# Case Study: An Antibody Fv Against 5-Carboxymethyl-2-hydroxymuconate Isomerase

The target is 5-carboxymethyl-2-hydroxymuconate isomerase from *Neisseria*.

Target sequence: MPHLTVEYGGVEMPQEALPELHQTLLNSGLFEEYDLKIRLCRYEQADYLVGGSKQAFAHLTLRLLEGRSESAQAELSRALAETVQKLTAQAPSIQISVDLCDMVRATYTKTHR

Starting antibody Fv, heavy chain (HC) and light chain (LC): VH: EVKLLESGPGLVQPSQTLSLTCTVSGFSLTGAIYSWVRQPPGKGLEWIAAIFRFGGKKYNSALKSRLSINRDTSKSQVFLKMNSLQTEDTAIYFCTRFDPGTYEGYWGPGTMVTVSS VL: DIQMTQSPPSLSASLGDKVTITCQASQDVFSFLAWYQQKPGKAPRQLIRYASDLDLGTPSRFSGSGSGRDFSFSISNVASEDIASYYCLQYYKIWTFGAGTKLEIK

Modelled complex:
Amino acid sequence: MPHLTVEYGGVEMPQEALPELHQTLLNSGLFEEYDLKIRLCRYEQADYLVGGSKQAFAHLTLRLLEGRSESAQAELSRALAETVQKLTAQAPSIQISVDLCDMVRATYTKTHR
Amino acid sequence: EVKLLESGPGLVQPSQTLSLTCTVSGFSLTGAIYSWVRQPPGKGLEWIAAIFRFGGKKYNSALKSRLSINRDTSKSQVFLKMNSLQTEDTAIYFCTRFDPGTYEGYWGPGTMVTVSS
Amino acid sequence: DIQMTQSPPSLSASLGDKVTITCQASQDVFSFLAWYQQKPGKAPRQLIRYASDLDLGTPSRFSGSGSGRDFSFSISNVASEDIASYYCLQYYKIWTFGAGTKLEIK
């Protein structure tokens, strides 16, 4: 089911970042809450470049099962970008990108105890 | 500028099906989340159903088997159906609009539904 | 489901008083909490969103605070038009309201 990964550097994520991203996904109406998985992955200054420099960045990858319309995905992509813009408003310059990737149902496996 | 207006039958008998309509002006239906909330006389507020921007639906778990929420975006209307009415379903039913980006909430004036034989 | 415990259930105040209403959530709702005013015979009106952000048209004598599980709502300088029932709402998950607080002026 949906997996959201936020890779970022050169900016601090506020304490509310995870619940705000959770709300953005939940308020899309596309997912069951139990299935939402969200992770923040911070990169230290030594470990990234943007445009050959240390400009702040946030790149979101949402992997979700296939079958949603292109328009629904485009709206969700925009909503996620808006959430990150709000969360990073203190940064004077930041590049924000969002990518939605369909997962093939036949090769996606989920188990739990 | 947002106006939500509920309409319904007023008086219904037990076991019948309730049909409510919320007519929305000033906003498109696909821009926000629309919910039904009810309030029995002298009691608090109870959320019962929502329809999300892209047509996803959620229901109060205690009532889910009796509920159906739908919309007609071309007419700017949101609908609620509730089957197998009981006297405890007597309440004012409100339509609400909630913006998930700004957290602004708008409410209609409500419509009274009395379930009595 | 998240349960909201709101207290007190009723409150009597004199004009000009400060009153405080609390809500406690059974789970973390972060800051996804709103405060509503409902005057007798009227629909609820949202006064505060995101725990502390006043909605447009909400007088500055209203305030909200808290995060996580514990939230407070206050009215400073209570006026006669504040006679109403007040409800908290968590909207982090499926909506649940507090039971309400009825404010009367003595």
């Amino acid at each position: 089911m949906p997996h959201l990964t936020v890779e970022y550097g050169g900016v601090e994520m506020p304490q509310e970042a995870l619940p705000e991203l959770h709300q953005t996904l939940l308020n899309s109406g596309l997912f069951e809450e139990y299935d939402l998985k969200i992770r923040l992955c911070r990169y230290e200054q030594a470990d990234y470049l943007v445009g050959g420099s240390k400009q702040a960045f946030a790149h979101l990858t949402l992997r979700l099962l296939e079958g949603r319309s292109e328009s629904a995905q485009a709206e969700l992509s925009r909503a996620l970008a808006e959430t990150v813009q709000k969360l990073t408003a203190q940064a004077p310059s930041i590049q924000i990108s969002v990518d939605l990737c369909d997962m093939v149902r036949a090769t996606y496996t989920k188990t739990h105890r | 500028e947002v106006k939500l207006l509920e309409s319904g039958p007023g008086l219904v008998q037990p076991s019948q099906t309730l049909s409510l309509t919320c007519t929305v002006s000033g906003f498109s239906l696909t821009g926000a989340i629309y919910s039904w909330v009810r309030q029995p006389p002298g009691k608090g507020l109870e959320w019962i159903a929502a329809i999300f921007r892209f047509g996803g639906k959620k229901y109060n778990s205690a009532l889910k088997s009796r509920l159906s929420i739908n919309r007609d975006t071309s007419k700017s209307q949101v609908f609620l159906k509730m089957n197998s009415l009981q006297t405890e379903d007597t309440a004012i039913y409100f339509c609400t609009r909630f913006d998930p980006g700004t957290y602004e909430g708008y409410w209609g004036p409500g419509t009274m539904v009395t379930v009595s034989s | 489901d998240i349960q909201m415990t709101q207290s007190p259930p009723s409150l009597s105040a004199s004009l000009g008083d400060k009153v405080t209403i609390t809500c406690q959530a059974s789970q973390d709702v972060f800051s996804f909490l709103a405060w509503y005013q409902q005057k007798p015979g009227k629909a609820p009106r949202q006064l505060i969103r995101y725990a502390s952000d006043l909605d447009l048209g909400t007088p500055s004598r209203f305030s909200g605070s808290g995060s996580g599980r514990d939230f407070s709502f206050s009215i400073s300088n209570v006026a006669s038009e504040d006679i109403a029932s007040y409800y908290c709402l968590q909207y982090y998950k499926i909506w649940t309201f507090g039971a309400g607080t009825k404010l009367e002026i003595k």

Every structure and every binding effect described here is computed; none has been measured.

## The second CDR loops of both chains

The first design makes two neighbouring changes in CDR-H2, HC F52L and HC R53V (residues are numbered sequentially along each chain). Predicted affinity is higher, and both changes carry forward. In the starting Fv, F52 packs against target N27 and G29, while R53 forms a salt bridge with target E75. Afterwards L52 keeps only G29, and V53 packs on N27 and pairs with it backbone to backbone. HC F54 also gains a backbone hydrogen bond with target S28, and the backbone of HC G101 gains one to target K86. A plausible reading is that the smaller, uncharged side chains let the loop sit closer, which outweighs the lost salt bridge. The two changes are not separated, so neither earns the credit alone.

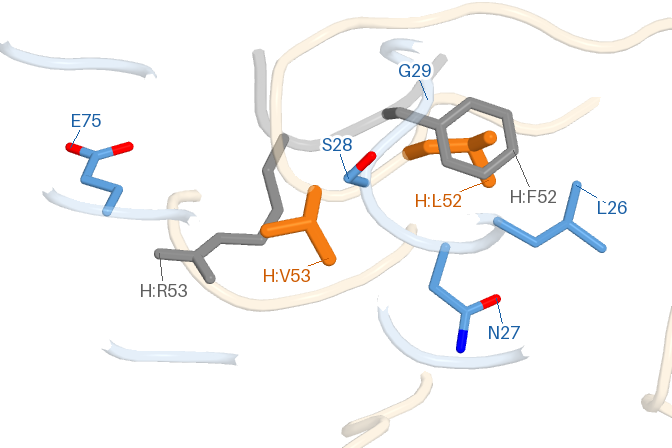
HC F52L and R53V beside target L26, N27, S28, G29 and E75, with the old side chains gray, the new ones orange and the target's residues blue. These views use one predicted model apiece and draw its polar contacts as dashes; a bond that most other predictions lack is treated as absent in the text.

The next design changes one residue in CDR-L2, LC D55S. It is predicted to be neutral, so the parent keeps D55. Neither the aspartate nor the serine makes a steady contact with the target, which probably explains why removing a negative charge here matters so little. HC F54 picks up packing on target A72, but this brings no predicted gain.

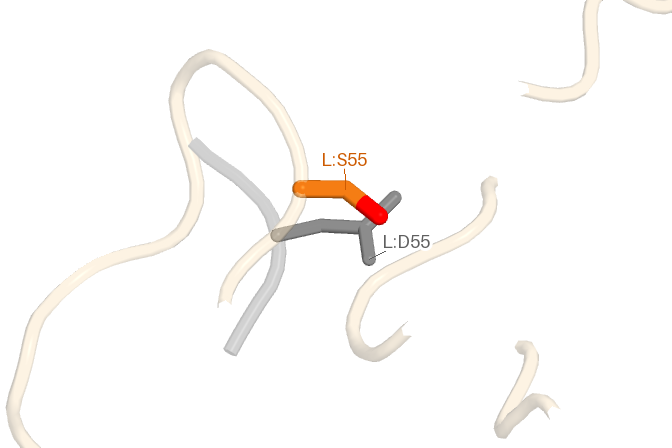
LC D55S in CDR-L2, where no target residue is close enough to be drawn.

Attention returns to CDR-H2 with a single change, HC F54L. It is predicted to be advantageous, and L54 joins the parent. F54 packs against target S28, L30, E75 and L76, and its backbone bonds with that of S28. L54 keeps the backbone bond and the packing on S28, L30 and E75, exchanging L76 for A72. The hydrogen bond from HC Y103 to target K86 is lost, yet the prediction still improves. Leucine is smaller than phenylalanine and just as greasy, so it may simply fit this patch better.

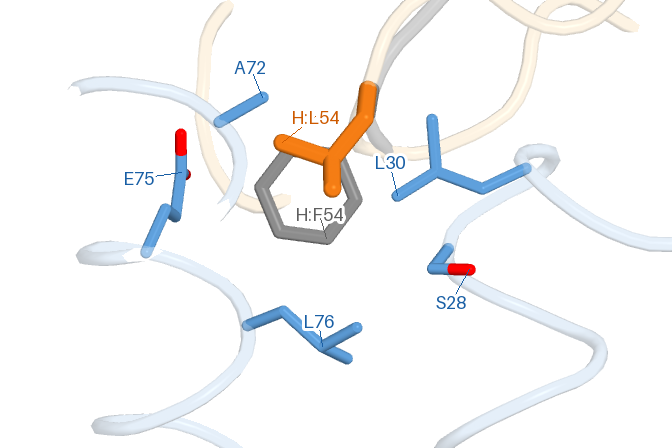
HC F54L beside target S28, L30, A72, E75 and L76.

One change in each chain follows: HC V53R and LC Y50T. Together they are expected to hurt binding, and the parent stands. On paper R53 looks rich in contacts, packing on target N27, S28 and A79 and forming salt bridges with E75 and E82. On the light chain, however, Y50 had packed on target E20 and hydrogen-bonded to it, and T50 makes no steady contact. LC Y92 also loses its packing on target Q23. The loss of an aromatic, hydrogen-bonding side chain may outweigh the new charge pairs, though the design cannot show which change does the harm.

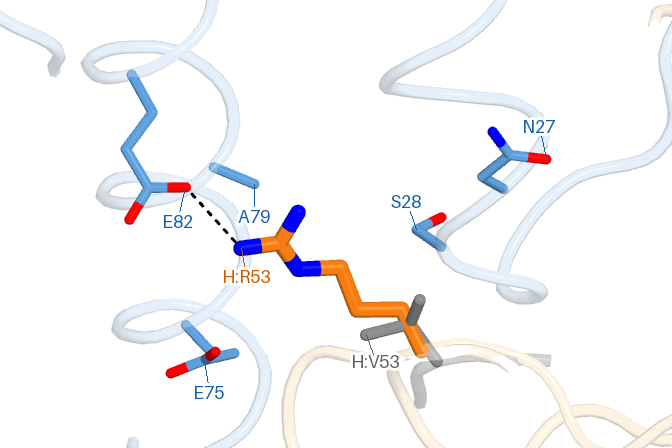
HC V53R beside target N27, S28, E75, A79 and E82.

## The light-chain aromatics and the heavy-chain loops

Four changes now come together: HC L52S and G56P, with LC F32N and Y91I. Predicted affinity is far lower, and none is kept. In the parent, F32 packs on target P19, E20 and Q23, the backbone of Y91 hydrogen-bonds to Q23, L52 packs on G29, and G56 makes only slight contact there. The variant has no reliably modelled position on the target, so its new contacts cannot be read. Replacing aromatic F32 with small, polar asparagine probably strips away useful packing, but the other three changes may contribute as much.

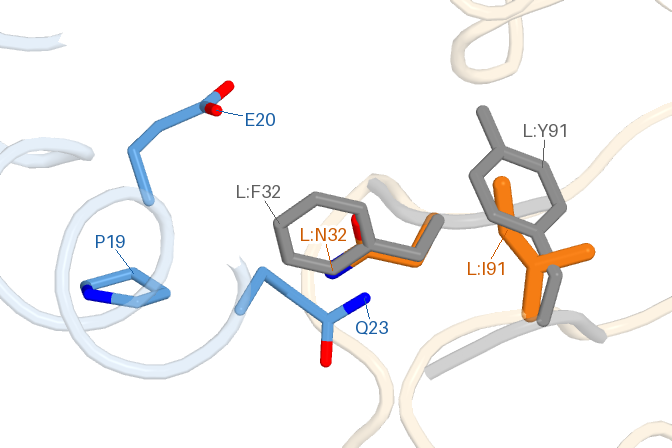
LC F32N and Y91I laid onto the parent's pose, beside target P19, E20 and Q23.

A single change in CDR-H3 comes next, HC P100V. The prediction barely moves, and P100 stays. Both residues pack on target N27, so one modest nonpolar side chain seems able to stand in for the other. HC Y103 regains a hydrogen bond to target K86 while L54 loses its packing on A72, with no clear net effect.

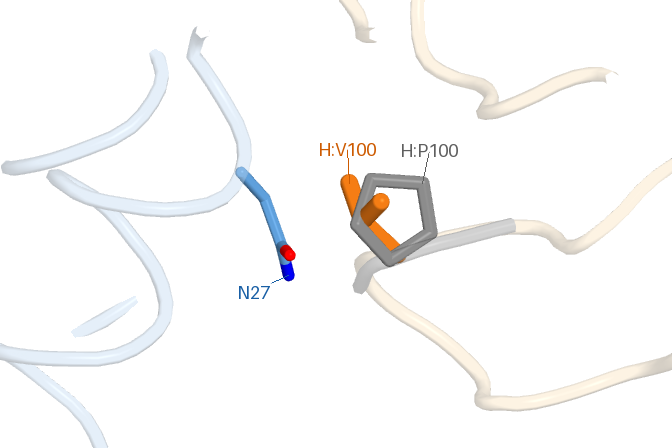
HC P100V beside target N27.

The following design carries HC T30V, L54D and Y103W together with LC Y50I. It is predicted to be severely damaging, and the parent is unchanged. Before the changes, L54 packs on target S28, L30, A72 and E75, Y103 and LC Y50 each hydrogen-bond to target E20, and T30 just grazes E75. Again the model offers no dependable placement for the variant. An aspartate at 54 would bring negative charge towards E75, a likely source of repulsion, but the four changes cannot be told apart.

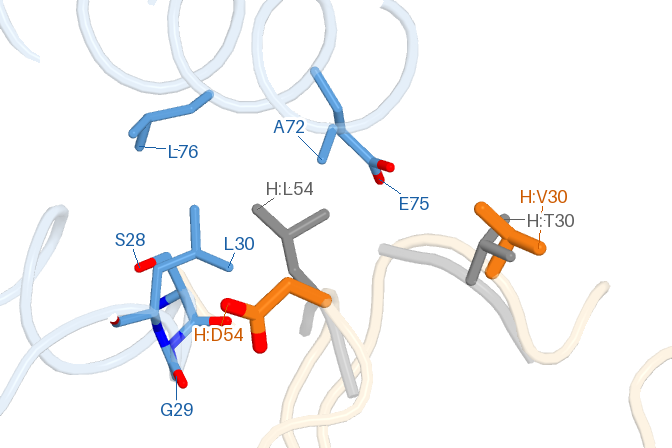
HC T30V and L54D laid onto the parent's pose, beside target S28, G29, L30, A72, E75 and L76.

## CDR-H1, CDR-H3 and the light-chain rim

Here one change falls in CDR-H1 and one in CDR-L3: HC G31S and LC K93R. Predicted affinity is lower, and neither is adopted. The arginine does what the lysine did, packing on target E33 and forming a salt bridge with it, as expected when one positive charge replaces another. G31 had touched target E75 lightly, whereas S31 has no steady contact, and HC V53 loses its packing on N27. The trouble may therefore lie on the heavy-chain side, though this pairing cannot prove it.

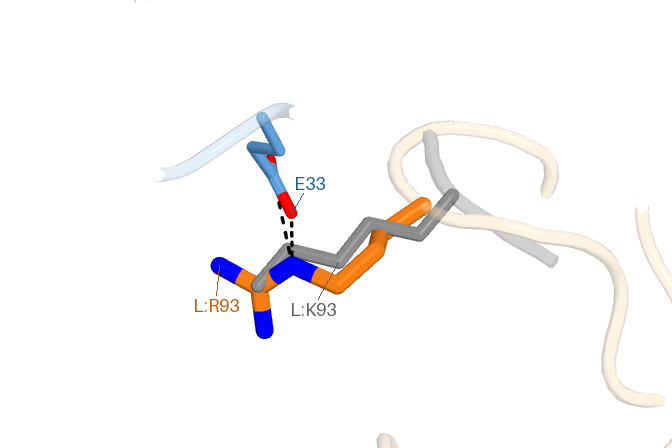
LC K93R beside target E33.

Next is HC T30S, alone, in CDR-H1. It is predicted to be tolerated, with no real change, and the parent keeps T30. Both side chains are small and carry a hydroxyl, and both only brush target E75, so there is little to gain or lose. A new hydrogen bond from HC Y103 to target K86 does not shift the prediction.

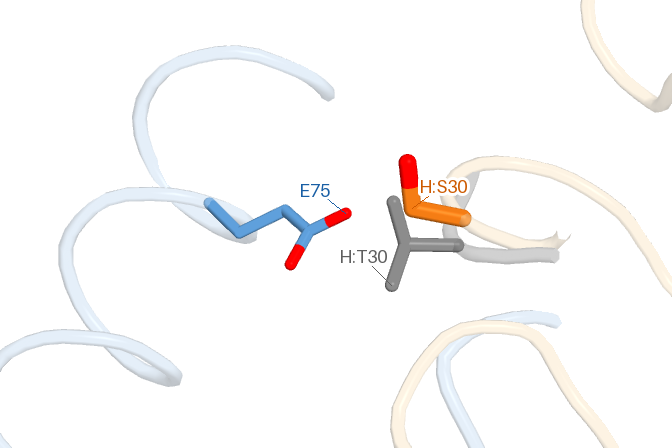
HC T30S beside target E75.

HC G101I is another single change, this time in CDR-H3. The expected effect is close to nil, and G101 remains. The backbone hydrogen bond from this position to target K86 survives, and the isoleucine adds packing on the same lysine. That extra contact appears to be worth little, perhaps because a greasy side chain gains only modestly from a charged neighbour.

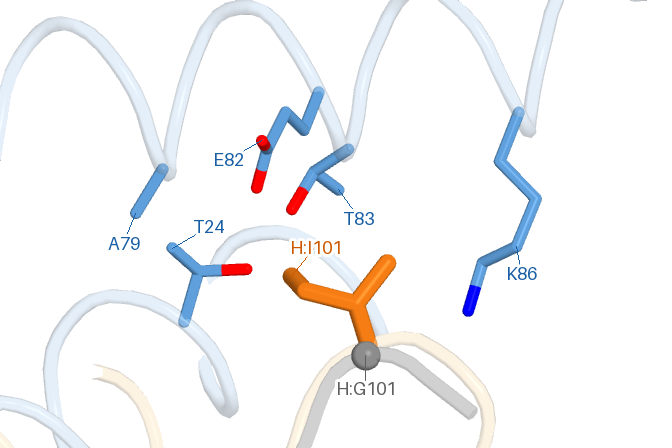
HC G101I beside target T24, A79, E82, T83 and K86.

Two heavy-chain changes follow, L52T in CDR-H2 and Y103R in CDR-H3. The pair is predicted to be deleterious, and the parent holds. Each new residue seems to gain something: T52 still packs on target G29 and its side chain hydrogen-bonds to the backbone of S28, while R103 replaces a hydrogen bond to target E20 with a salt bridge. Elsewhere, V53 loses its packing on N27 and HC K58 loses its salt bridge with target E32. Those losses may cancel the local gains; the blame cannot be divided between the two changes.

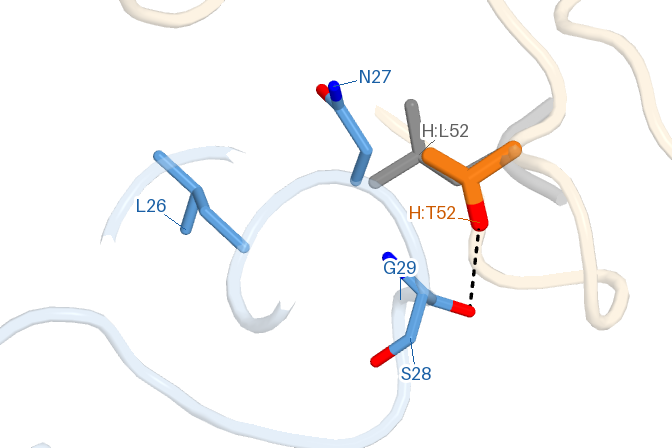
HC L52T beside target L26, N27, S28 and G29.

The light chain then takes four changes at once: F30Y and S31K in CDR-L1, and Y92F and K93R in CDR-L3. Together they are expected to help, and all four enter the parent. Y30 packs on target P19 as F30 did, and K31, like S31, has no steady contact. F92 keeps the packing on target H22 and Q23 and adds a backbone hydrogen bond to Q23. R93 preserves both the packing and the salt bridge with E33. The group keeps its aromatic and charged character while gaining a bond, which may be why it does well, but no single change can be credited.

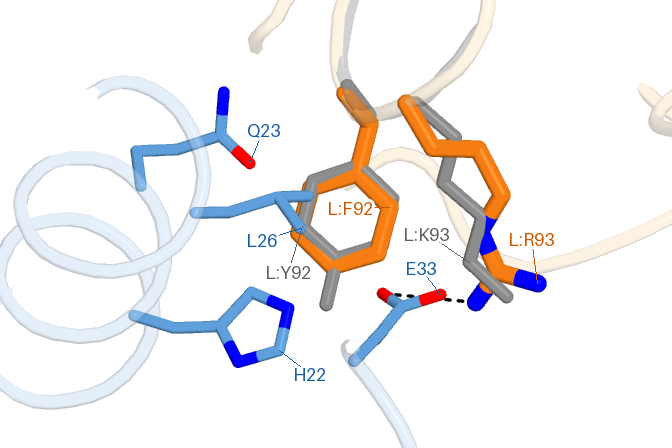
LC Y92F and K93R beside target H22, Q23, L26 and E33.

## Heavy-chain position 54 and its neighbours

Position 54 is changed again, alone, as HC L54S. Predicted affinity is lower, and L54 stays. The serine keeps the backbone bond with target S28 and adds a side-chain hydrogen bond to that residue's backbone, but packs only on L30, giving up S28, A72 and E75. V53 picks up packing on S28 and E75, and the backbone of G31 bonds to E75, without rescuing the design. The likeliest reason is lost nonpolar surface, which a small polar side chain cannot supply.

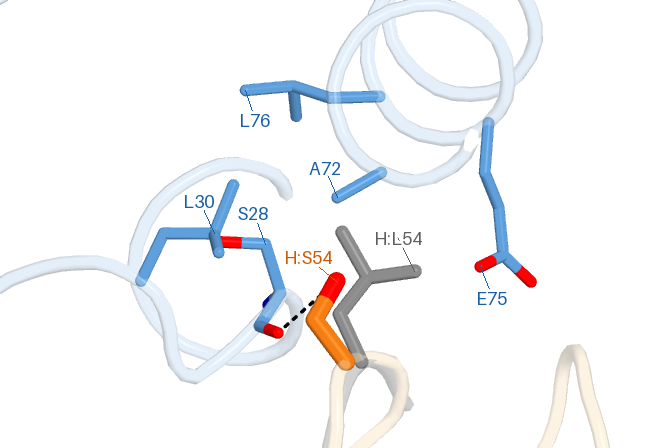
HC L54S beside target S28, L30, A72, E75 and L76.

The same position then becomes aromatic in a paired design, HC L54Y with HC Y103N. The combination is predicted to be damaging, and the parent stands. Y54 packs on target S28, L30 and E75 and adds a side-chain hydrogen bond to the backbone of E75, but loses A72. Y103 had hydrogen-bonded to target E20 and K86, and N103 makes no steady contact. The shorter asparagine probably fails to reach these partners, though Y54 may also carry some of the cost.

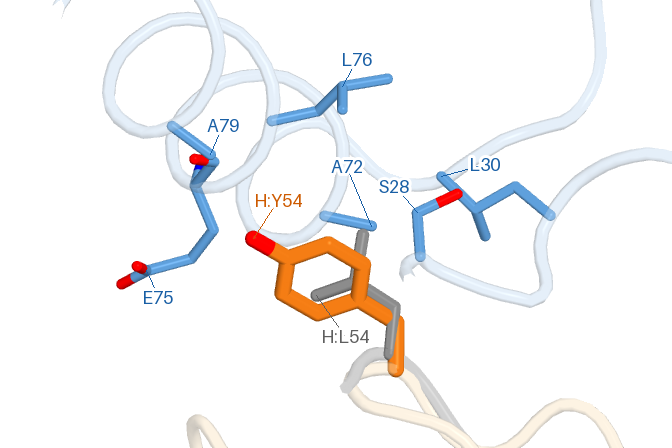
HC L54Y beside target S28, L30, A72, E75, L76 and A79.

Four positions change in the next design: HC I33P, V53S and P100L, and LC F92S. It is expected to bind far more weakly, and nothing carries over. In the parent, I33, V53 and P100 all pack on target N27, while F92 packs on H22 and Q23. The variant's placement is too uncertain to interpret. Swapping F92 for serine removes an aromatic surface, which plausibly hurts, but the shares of the four changes are unknown.

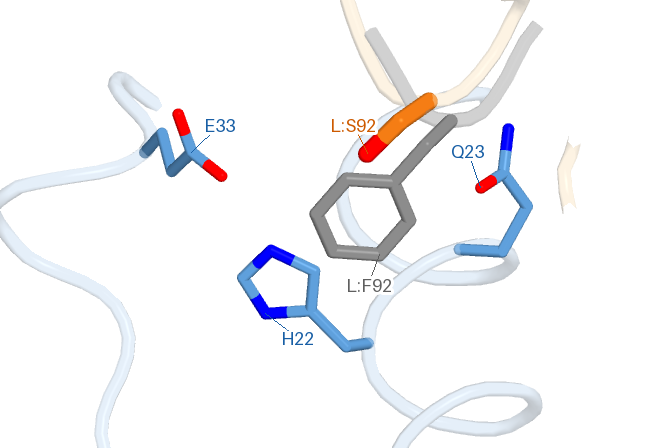
LC F92S laid beside target H22, Q23 and E33.

The last design pairs HC V53S with HC G101I. It is predicted to be neutral, and the parent keeps V53 and G101. S53 retains the backbone pairing with target N27 and exchanges packing for a side-chain hydrogen bond to N27's backbone. I101 keeps its backbone bond to K86 and packs on A79, E82 and K86. The salt bridge between HC K58 and target E32 disappears. Gains and losses seem roughly to balance.

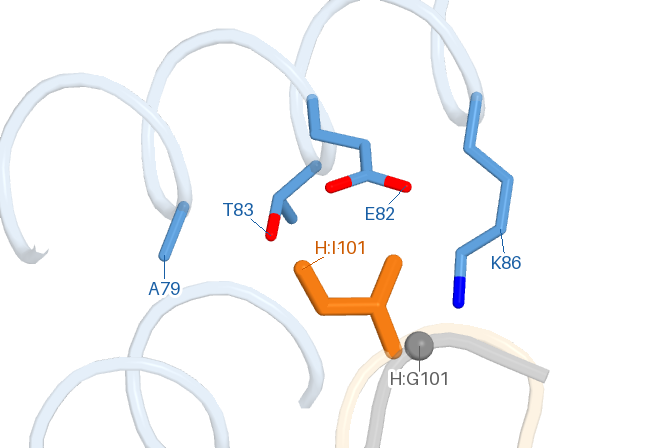
HC G101I beside target A79, E82, T83 and K86.

The best design overall is therefore the parent that emerged from the four light-chain changes. It carries HC F52L, R53V and F54L with LC F30Y, S31K, Y92F and K93R. Its predicted affinity is far higher than that of the starting Fv, and its modelled interface deserves moderate confidence.

Best design, HC and LC: VH: EVKLLESGPGLVQPSQTLSLTCTVSGFSLTGAIYSWVRQPPGKGLEWIAAILVLGGKKYNSALKSRLSINRDTSKSQVFLKMNSLQTEDTAIYFCTRFDPGTYEGYWGPGTMVTVSS VL: DIQMTQSPPSLSASLGDKVTITCQASQDVYKFLAWYQQKPGKAPRQLIRYASDLDLGTPSRFSGSGSGRDFSFSISNVASEDIASYYCLQYFRIWTFGAGTKLEIK

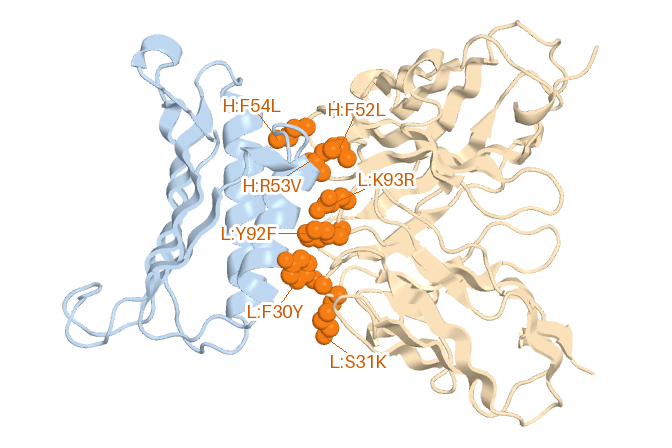
The whole final complex, with the target pale blue, the binder pale orange and the side chains that differ from the start shown as orange spheres.

## What this target wants from a binder

The clearest lesson is at HC 54, which faces target S28, L30, A72 and E75. The predictions favor leucine there: it beats both phenylalanine and serine in single changes. Tyrosine and aspartate appear only in losing combinations, but an acid beside E75 is a sensible thing to avoid.

Next to it, leucine at HC 52 and valine at HC 53 arrive together in an improved design. Position 53 is not strict, since serine is tolerated there alongside G101I. Arginine at 53 forms extra salt bridges yet falls in a weaker pair, a reminder that more charge contacts need not mean better predicted binding.

On the light chain, the predictions favor keeping aromatics at 30, 32, 50 and 92, against target P19, E20, H22 and Q23. Polar or aliphatic replacements at 32, 50 and 92 occur only in losing groups, so the case is consistent but not isolated. LC 93 suits a positive charge facing E33; lysine and arginine make the same contacts, and neither is shown to be superior.

Tyrosine at HC 103 is worth keeping for its hydrogen bonding to E20 and, at times, K86. Tryptophan, arginine and asparagine there all sit in losing combinations. HC K58 can pair with E32, but that position is never varied.

Elsewhere there is freedom. HC T30S, P100V and G101I, and LC D55S, are each predicted to change little, so these positions offer room for other needs rather than an obvious route to stronger binding.